Client: The target is the co-chaperone DjlA N-terminal domain-containing protein from Bacteroidales: MNVILSKQEKYAIVSVLIKIMEADGIIDPHEVEFLDGVLVDLNISEQEMEIIQEYDLGQDIAIIKQLSNEKMNAAKELFIKMAKCDGYADPRELQIISSLA

The starting nanobody, numbered sequentially, is: QVQLQESGGGLVQPGGSLTLSCAASGYDDNILYMGWFRQAPGKENEGVAAIILFVDITTYADSVKGRFTISRDNAKDTVYLRMNSLKPEDTAIYYCASLVRDGESNRGIDYWGQGTQVTVSS

Predicted structure:
Amino acid sequence: MNVILSKQEKYAIVSVLIKIMEADGIIDPHEVEFLDGVLVDLNISEQEMEIIQEYDLGQDIAIIKQLSNEKMNAAKELFIKMAKCDGYADPRELQIISSLA
Amino acid sequence: QVQLQESGGGLVQPGGSLTLSCAASGYDDNILYMGWFRQAPGKENEGVAAIILFVDITTYADSVKGRFTISRDNAKDTVYLRMNSLKPEDTAIYYCASLVRDGESNRGIDYWGQGTQVTVSS
């Protein structure tokens, strides 16, 4: 991700990634590896992860809908990559992503 | 280097219960994922249950959902698979598996245990 995000923007994006990962039944190790890579890139600590897990989808949507076009495009790319980690996009994952459009 | 040791397998009657354990050693804070896979004779490996260690998330295959429960102790060095209402089709070798940060930065599971046999037969 090549944009500069505020802390709240980072937290909302990661929260959505977690919700996408949870939506598809058994979690593929590739999804876990992808999420970890995003956390490293965004410098998210374990303490911050505790905060992020408290975000609900409504809070996530409110923050993400206010992103600039550049930030929104970058976030959507991450959400789609997560949904396609195993080569299959579950309808529940797609529904989450569409609610952010 | 992570080493995984399974235990708790055995012979049980249909409807019975077993709890499998997976003790991890040689690790530090870089284990991301611990899970259970199984392989029945003549079949492919399939994922059974997994726990994501840096978030509070567990996941299950549809065939075991509601019957199996994965958990870990607070020290994050042992993962358990509680198997209830066992059926003959649950007969398999069960393998503990882990994914680590800084493993082979490619795909899939980095470490496997040696396996523990579960046999469900009357």
């Amino acid at each position: 991700m090549n944009v500069i995000l505020s802390k709240q923007e980072k937290y909302a994006i990661v929260s959505v990634l977690i919700k996408i990962m949870e939506a598809d039944g058994i979690i593929d190790p590739h999804e876990v590896e992808f999420l970890d890579g995003v956390l490293v890139d965004l410098n998210i600590s374990e303490q911050e992860m505790e905060i992020i897990q408290e975000y609900d989808l409504g809070q996530d949507i409110a923050i993400i809908k206010q992103l600039s076009n550049e930030k929104m495009n970058a976030a959507k790319e991450l959400f789609i990559k997560m949904a396609k980690c195993d080569g299959y996009a579950d309808p529940r994952e797609l529904q989450i992503i569409s609610s952010l459009a | 280097q992570v080493q995984l040791q399974e235990s708790g397998g055995g012979l049980v009657q249909p409807g019975g219960s077993l709890t499998l354990s997976c003790a991890a050693s040689g690790y530090d804070d870089n284990i991301l994922y611990m899970g259970w896979f199984r392989q029945a004779p003549g079949k492919e490996n399939e994922g059974v249950a997994a726990i994501i260690l840096f978030v509070d998330i567990t996941t299950y295959a549809d065939s075991v959902k509601g019957r199996f429960t994965i958990s870990r102790d607070n020290a994050k060095d042992t993962v358990y698979l509680r198997m209830n209402s066992l059926k003959p089709e649950d007969t398999a070798i069960y393998y503990c598996a882990s994914l680590v940060r800084d493993g082979e930065s490619n795909r899939g599971i980095d470490y496997w245990g040696q396996g523990t046999q579960v046999t469900v037969s009357s």

Consultant: Every structure and binding outcome here is computed, not measured.

Client: The first design has Y33M, D56T and G108L. Y33 packs on target P29 and V32, D56 has no steady contact, and G108 grazes target P29, H30 and E33. What is the predicted consequence?

Consultant: Greatly reduced binding, with no reliable pose. The three mutations' effects can't be separated.

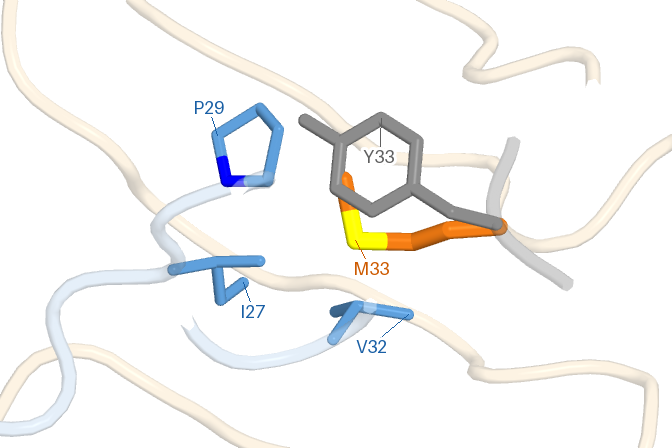
Y33M beside target I27, P29 and V32, with the old side chain gray, the new orange and the target blue. Each close-up shows one of several predicted models, with close polar atoms joined by dashes; the description keeps to bonds found in a majority of the models.

Client: Classify T59F with R101L. T59 hydrogen-bonds to the target backbone at G25 and I27; R101 forms a salt bridge with target D36.

Consultant: Strongly affinity-reducing, by prediction. No convincing pose emerges, perhaps because neither greasy replacement can make those polar bonds.

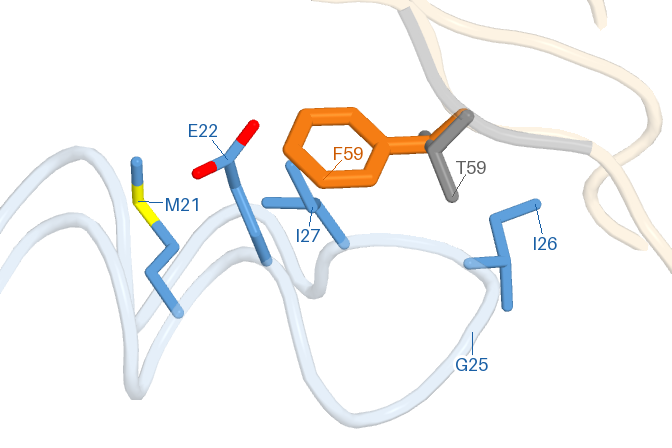
T59F, overlaid on the earlier pose, near target G25, I26 and I27.

Client: N30 has no steady contact, and L32 rests on target D36. If we make N30R and L32I, do we lose affinity?

Consultant: No, we are predicted to gain it, so both carry forward. Binder I32 also reaches target V32, which may explain the gain; R30 finds no steady partner.

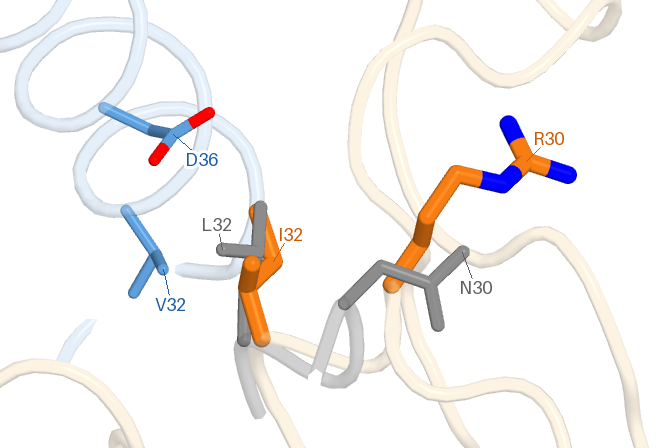
L32I and N30R with target V32 and D36.

Client: What do F54P, D56N and I109T do? F54 covers target V32, L35, D36 and L39, D56 brushes target Q53, and I109 meets target P29.

Consultant: They lower predicted affinity. P54 keeps only D36, while N56 and T109 hold nothing. Lost hydrophobic packing probably outweighs a new bridge from R30 to target D36.

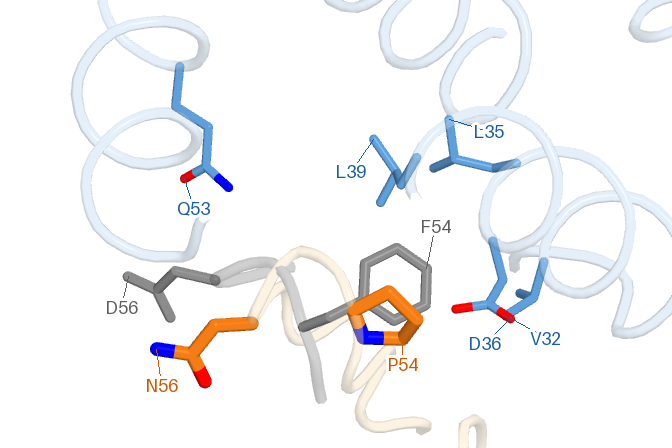
F54P and D56N with target V32, L35, D36, L39 and Q53.

Client: Is binding lower or higher after I32L, Y33F, V55Y and R101N? I32 and Y33 share target V32, V55 touches target M49, and R101 pairs with target D36.

Consultant: Much lower in the prediction, with no dependable pose. Asparagine forfeits the salt bridge, and tyrosine may crowd position 55.

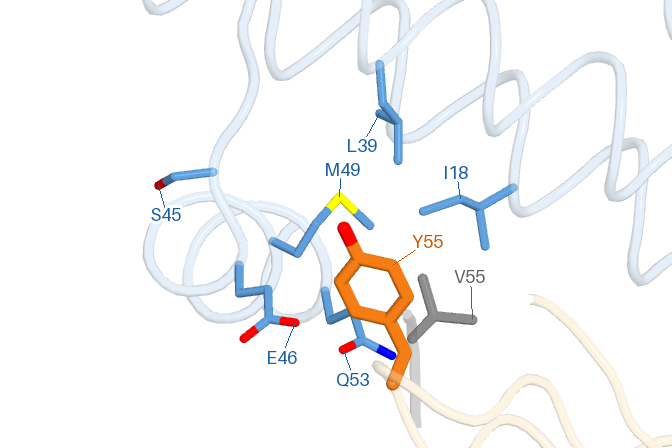
V55Y, overlaid on the earlier pose, near target I18, L39, M49 and Q53.

Client: Do I57L, T59Q, R101K and N106D compromise binding? On the target, I57 contacts E22, T59 the G25–I27 loop, R101 D36 and N106, faintly, E33.

Consultant: Yes, severely, by prediction, and the pose is uncertain. Lysine keeps the positive charge, but that doesn't rescue this combination.

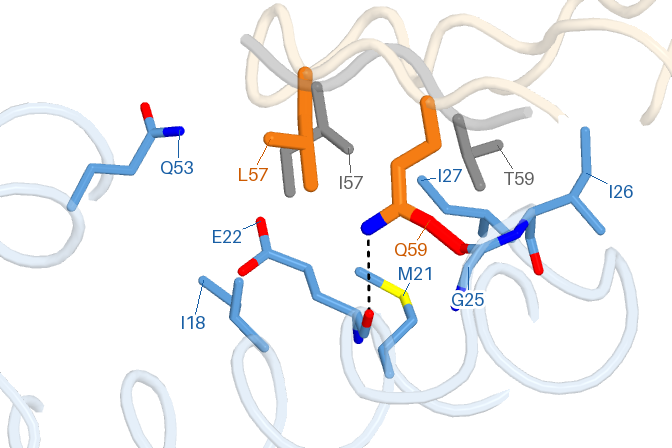
T59Q and I57L with target E22, G25, I26 and I27.

Client: Summarise I32T with V55A. I32 lies against target V32 and D36, and V55 against target M49.

Consultant: Sharply reduced predicted binding, without a trustworthy pose. Both mutations remove hydrophobic surface, a plausible cause.

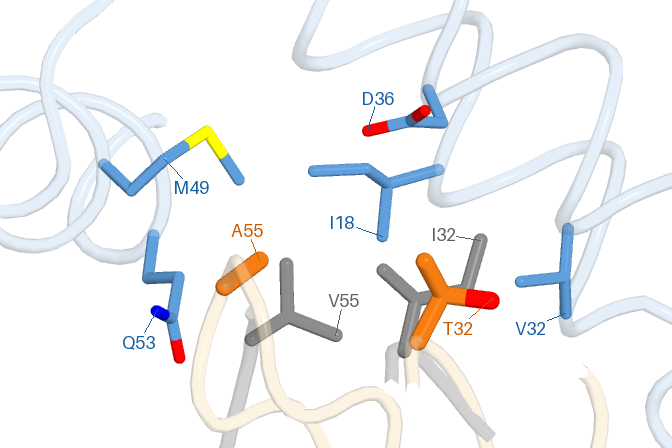
V55A and I32T with target V32, D36 and M49.

Client: How would you classify D56F, R107L and I109F? D56 skims target Q53, R107 skims target H30 and E33, and I109 sits on target P29.

Consultant: Affinity-reducing, as modelled. F109 keeps P29 and F56 gains a backbone bond to Q53, but T59 loses its bond to target I27. Removing arginine near an acidic surface may also cost something.

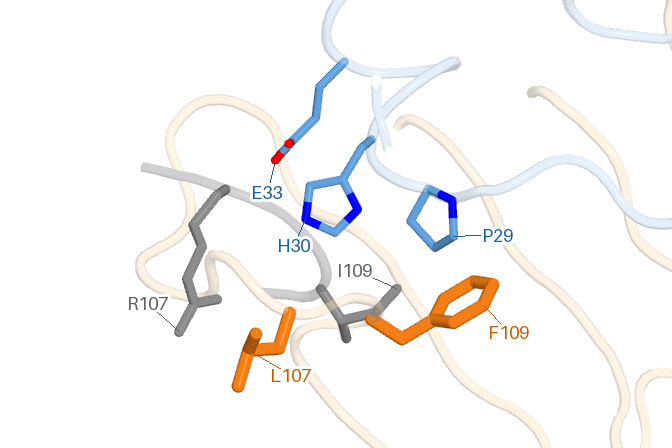
I109F and R107L with target P29, H30 and E33.

Client: Do we lose affinity with Y33M, F54I, I57R and G108V? On the target, Y33 touches P29 and V32, F54 the patch around L35, I57 E22, and G108's backbone E33.

Consultant: No, predicted affinity rises, making this the best design so far. The pose shifts, with M33 on target V32, I54 on L35, D36 and L39, and V108 on E33. R57 bridges to target E22 and hydrogen-bonds to Q53, while R30 bridges to target D36. Matching those acids probably helps, though no mutation is isolated.

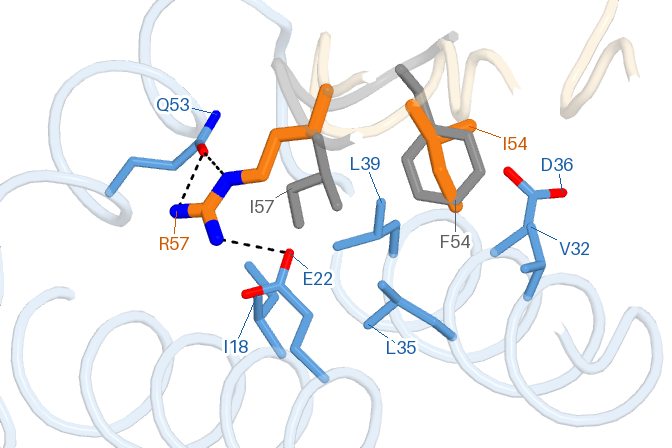
F54I and I57R with target E22, L35, D36, L39 and Q53.

Client: Tell me what R30E, I32V and A50G do. R30 and I32 both meet target D36, and A50 packs on target I27.

Consultant: They lower predicted affinity. Valine still reaches D36, but glutamate loses the bridge and glycine hardly touches I27. Either loss could be responsible.

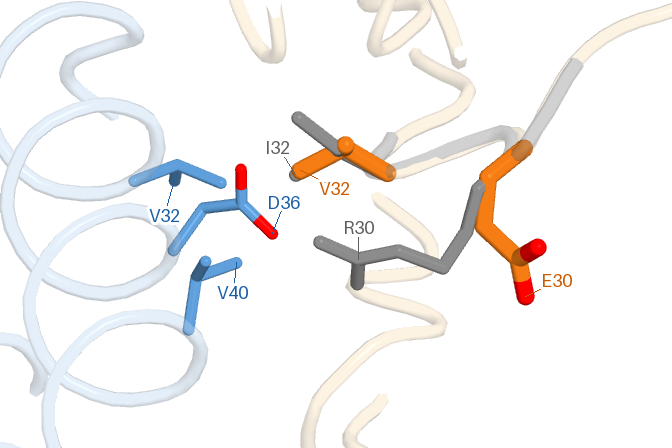
I32V and R30E with target V32, D36 and V40.

Client: Lower or higher after V55M, R57Q and L99R? V55 contacts target I18 and M49, R57 target E22 and Q53, and L99 target P29 and V32.

Consultant: Far lower, the predictions say. M55 moves to target M21 and L35, Q57 hydrogen-bonds without a salt bridge, and R99 bonds to P29's backbone. Those bonds seem poor substitutes for charge pairing and packing.

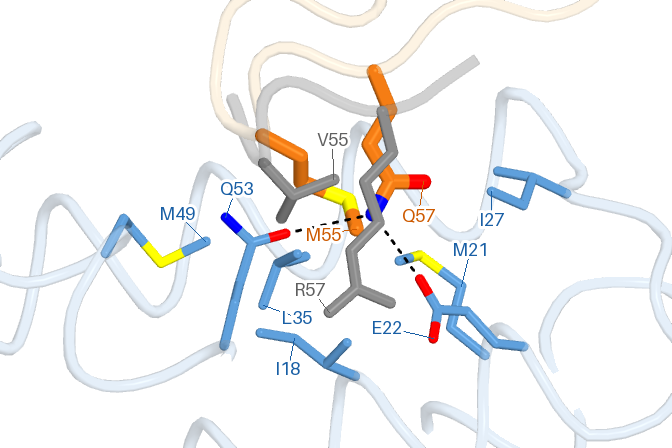
V55M and R57Q with target I18, M21, E22, L35, M49 and Q53.

Client: Is binding compromised by I54H, L99K and R101V? I54 covers target L35, D36 and L39, L99 target P29 and V32, and R101 target D36 and V40.

Consultant: Yes, heavily, in the prediction; no pose is credible. Polar groups on hydrophobic patches and a missing salt bridge could all contribute.

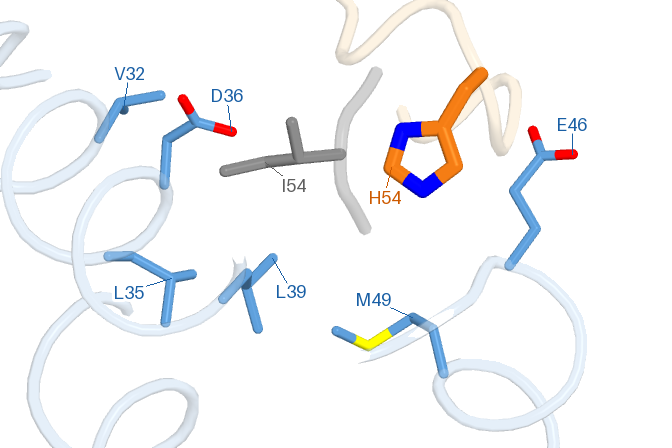
I54H, overlaid on the earlier pose, near target L35, D36 and L39.

Client: And the consequence of just L99V and R101V, starting from those same contacts?

Consultant: Reduced predicted binding. V99 only grazes target P29, and V101 target D36. Valine looks too short at both, and cannot form the bridge.

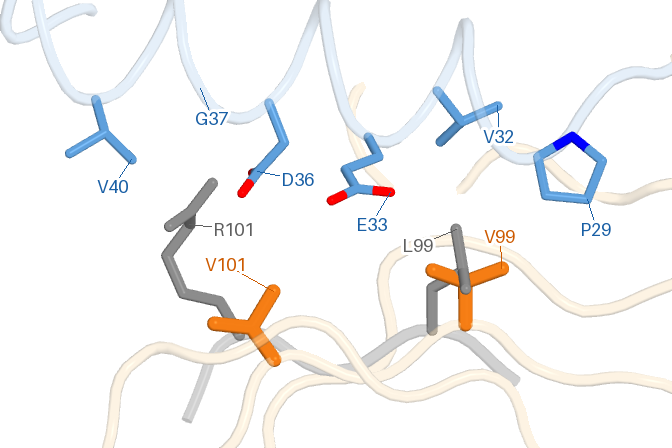
L99V and R101V with target P29, V32, D36 and V40.

Client: Classify R57E with V108N. R57 pairs with target E22, and V108 leans on target E33.

Consultant: Predicted to be strongly affinity-reducing. N108 keeps its contact and E57 still bonds to target Q53, but its negative charge now faces E22. Repulsion is the likely problem.

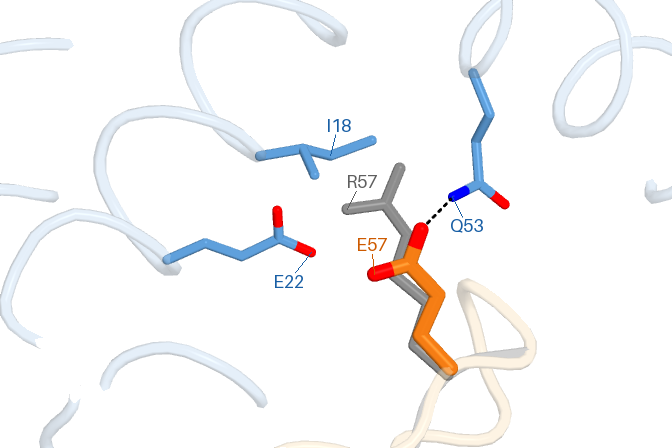
R57E with target I18, E22 and Q53.

Client: If we make I52F and L99V, do we lose affinity? Both original residues touch target V32, and L99 also touches target P29.

Consultant: Yes, predicted affinity falls steeply. F52 adds target I27, but V99 loses both partners, M33 leaves target V32, and binder D110 nears the like-charged target E33. The ring may disturb neighbouring packing.

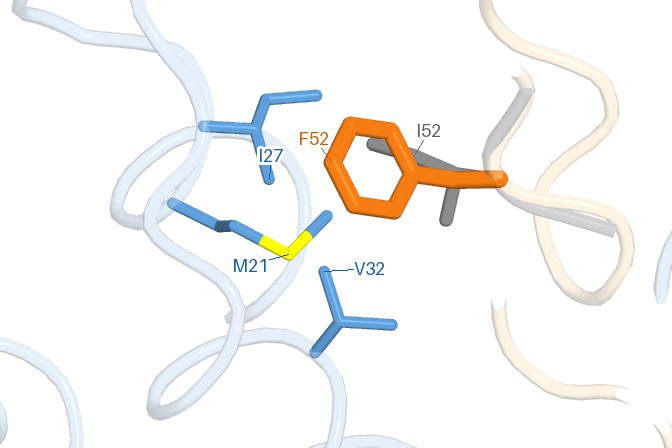
I52F with target M21, I27 and V32.

Client: What do L53V, V55I and D102S do? Only V55 has steady contacts: target I18 and M49, plus a backbone bond to target Q53.

Consultant: They raise predicted affinity, and all three carry forward. I55 keeps the same partners, while V53 and S102 have none, so the contacts don't explain the gain. Snugger filling or one less negative charge might.

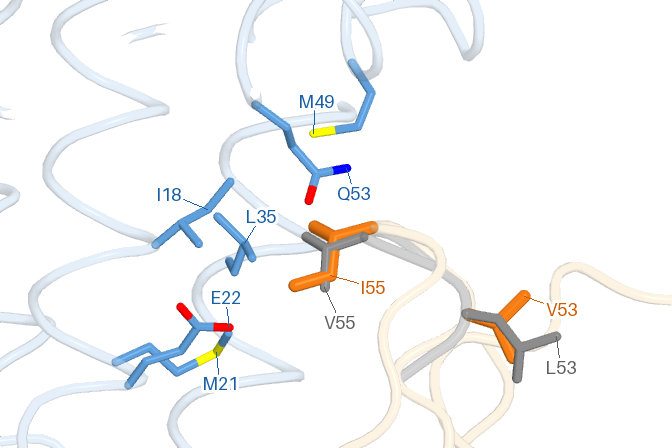
V55I and L53V with target I18, M49 and Q53.

Client: Is binding lower or higher after R30Y and M33W? R30 bridges to target D36, and M33 rests on target V32.

Consultant: Lower, as computed. W33 spreads across target I27, P29 and V32, but Y30 holds nothing. The extra packing apparently doesn't repay the lost bridge.

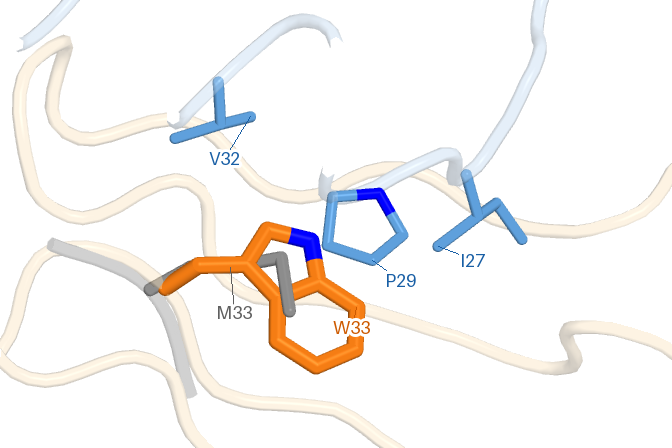
M33W with target I27, P29 and V32.

Client: Which design is best overall?

Consultant: The one carrying N30R, L32I, Y33M, L53V, F54I, V55I, I57R, D102S and G108V, predicted to bind far better than the start: QVQLQESGGGLVQPGGSLTLSCAASGYDDRIIMMGWFRQAPGKENEGVAAIIVIIDRTTYADSVKGRFTISRDNAKDTVYLRMNSLKPEDTAIYYCASLVRSGESNRVIDYWGQGTQVTVSS

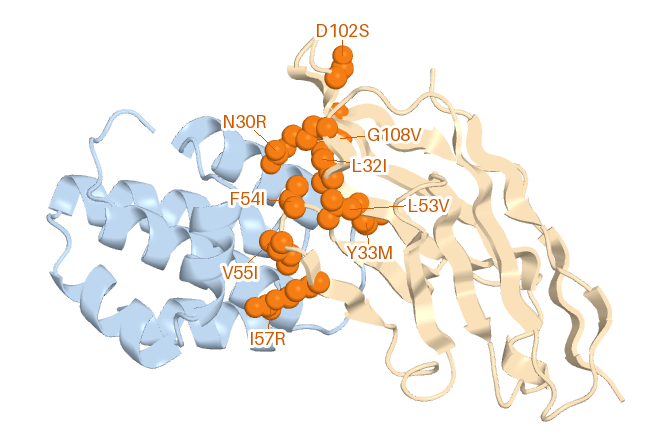
The final complex, target pale blue and binder pale orange, with mutated side chains as orange spheres.

Client: What does this target want from a binder?

Consultant: The predictions favor positive charges around a hydrophobic centre, though every design combined mutations, so single-position preferences are inferences. Binder arginines at 30 and 101 pair with target D36, and another at 57 with target E22.

Between them, medium-sized nonpolar side chains fit. Binder I32, M33 and I52 surround target V32, I54 covers target L35 and L39, and I55 meets target I18 and M49. Binder L99 and F37 hold target P29, A50 and T59 hold target I27, and V108 rests on target E33.

The predictions argue against acids at binder 30 or 57, replacing R101 or T59, shortening or charging L99, and aromatic rings at 52 or 55.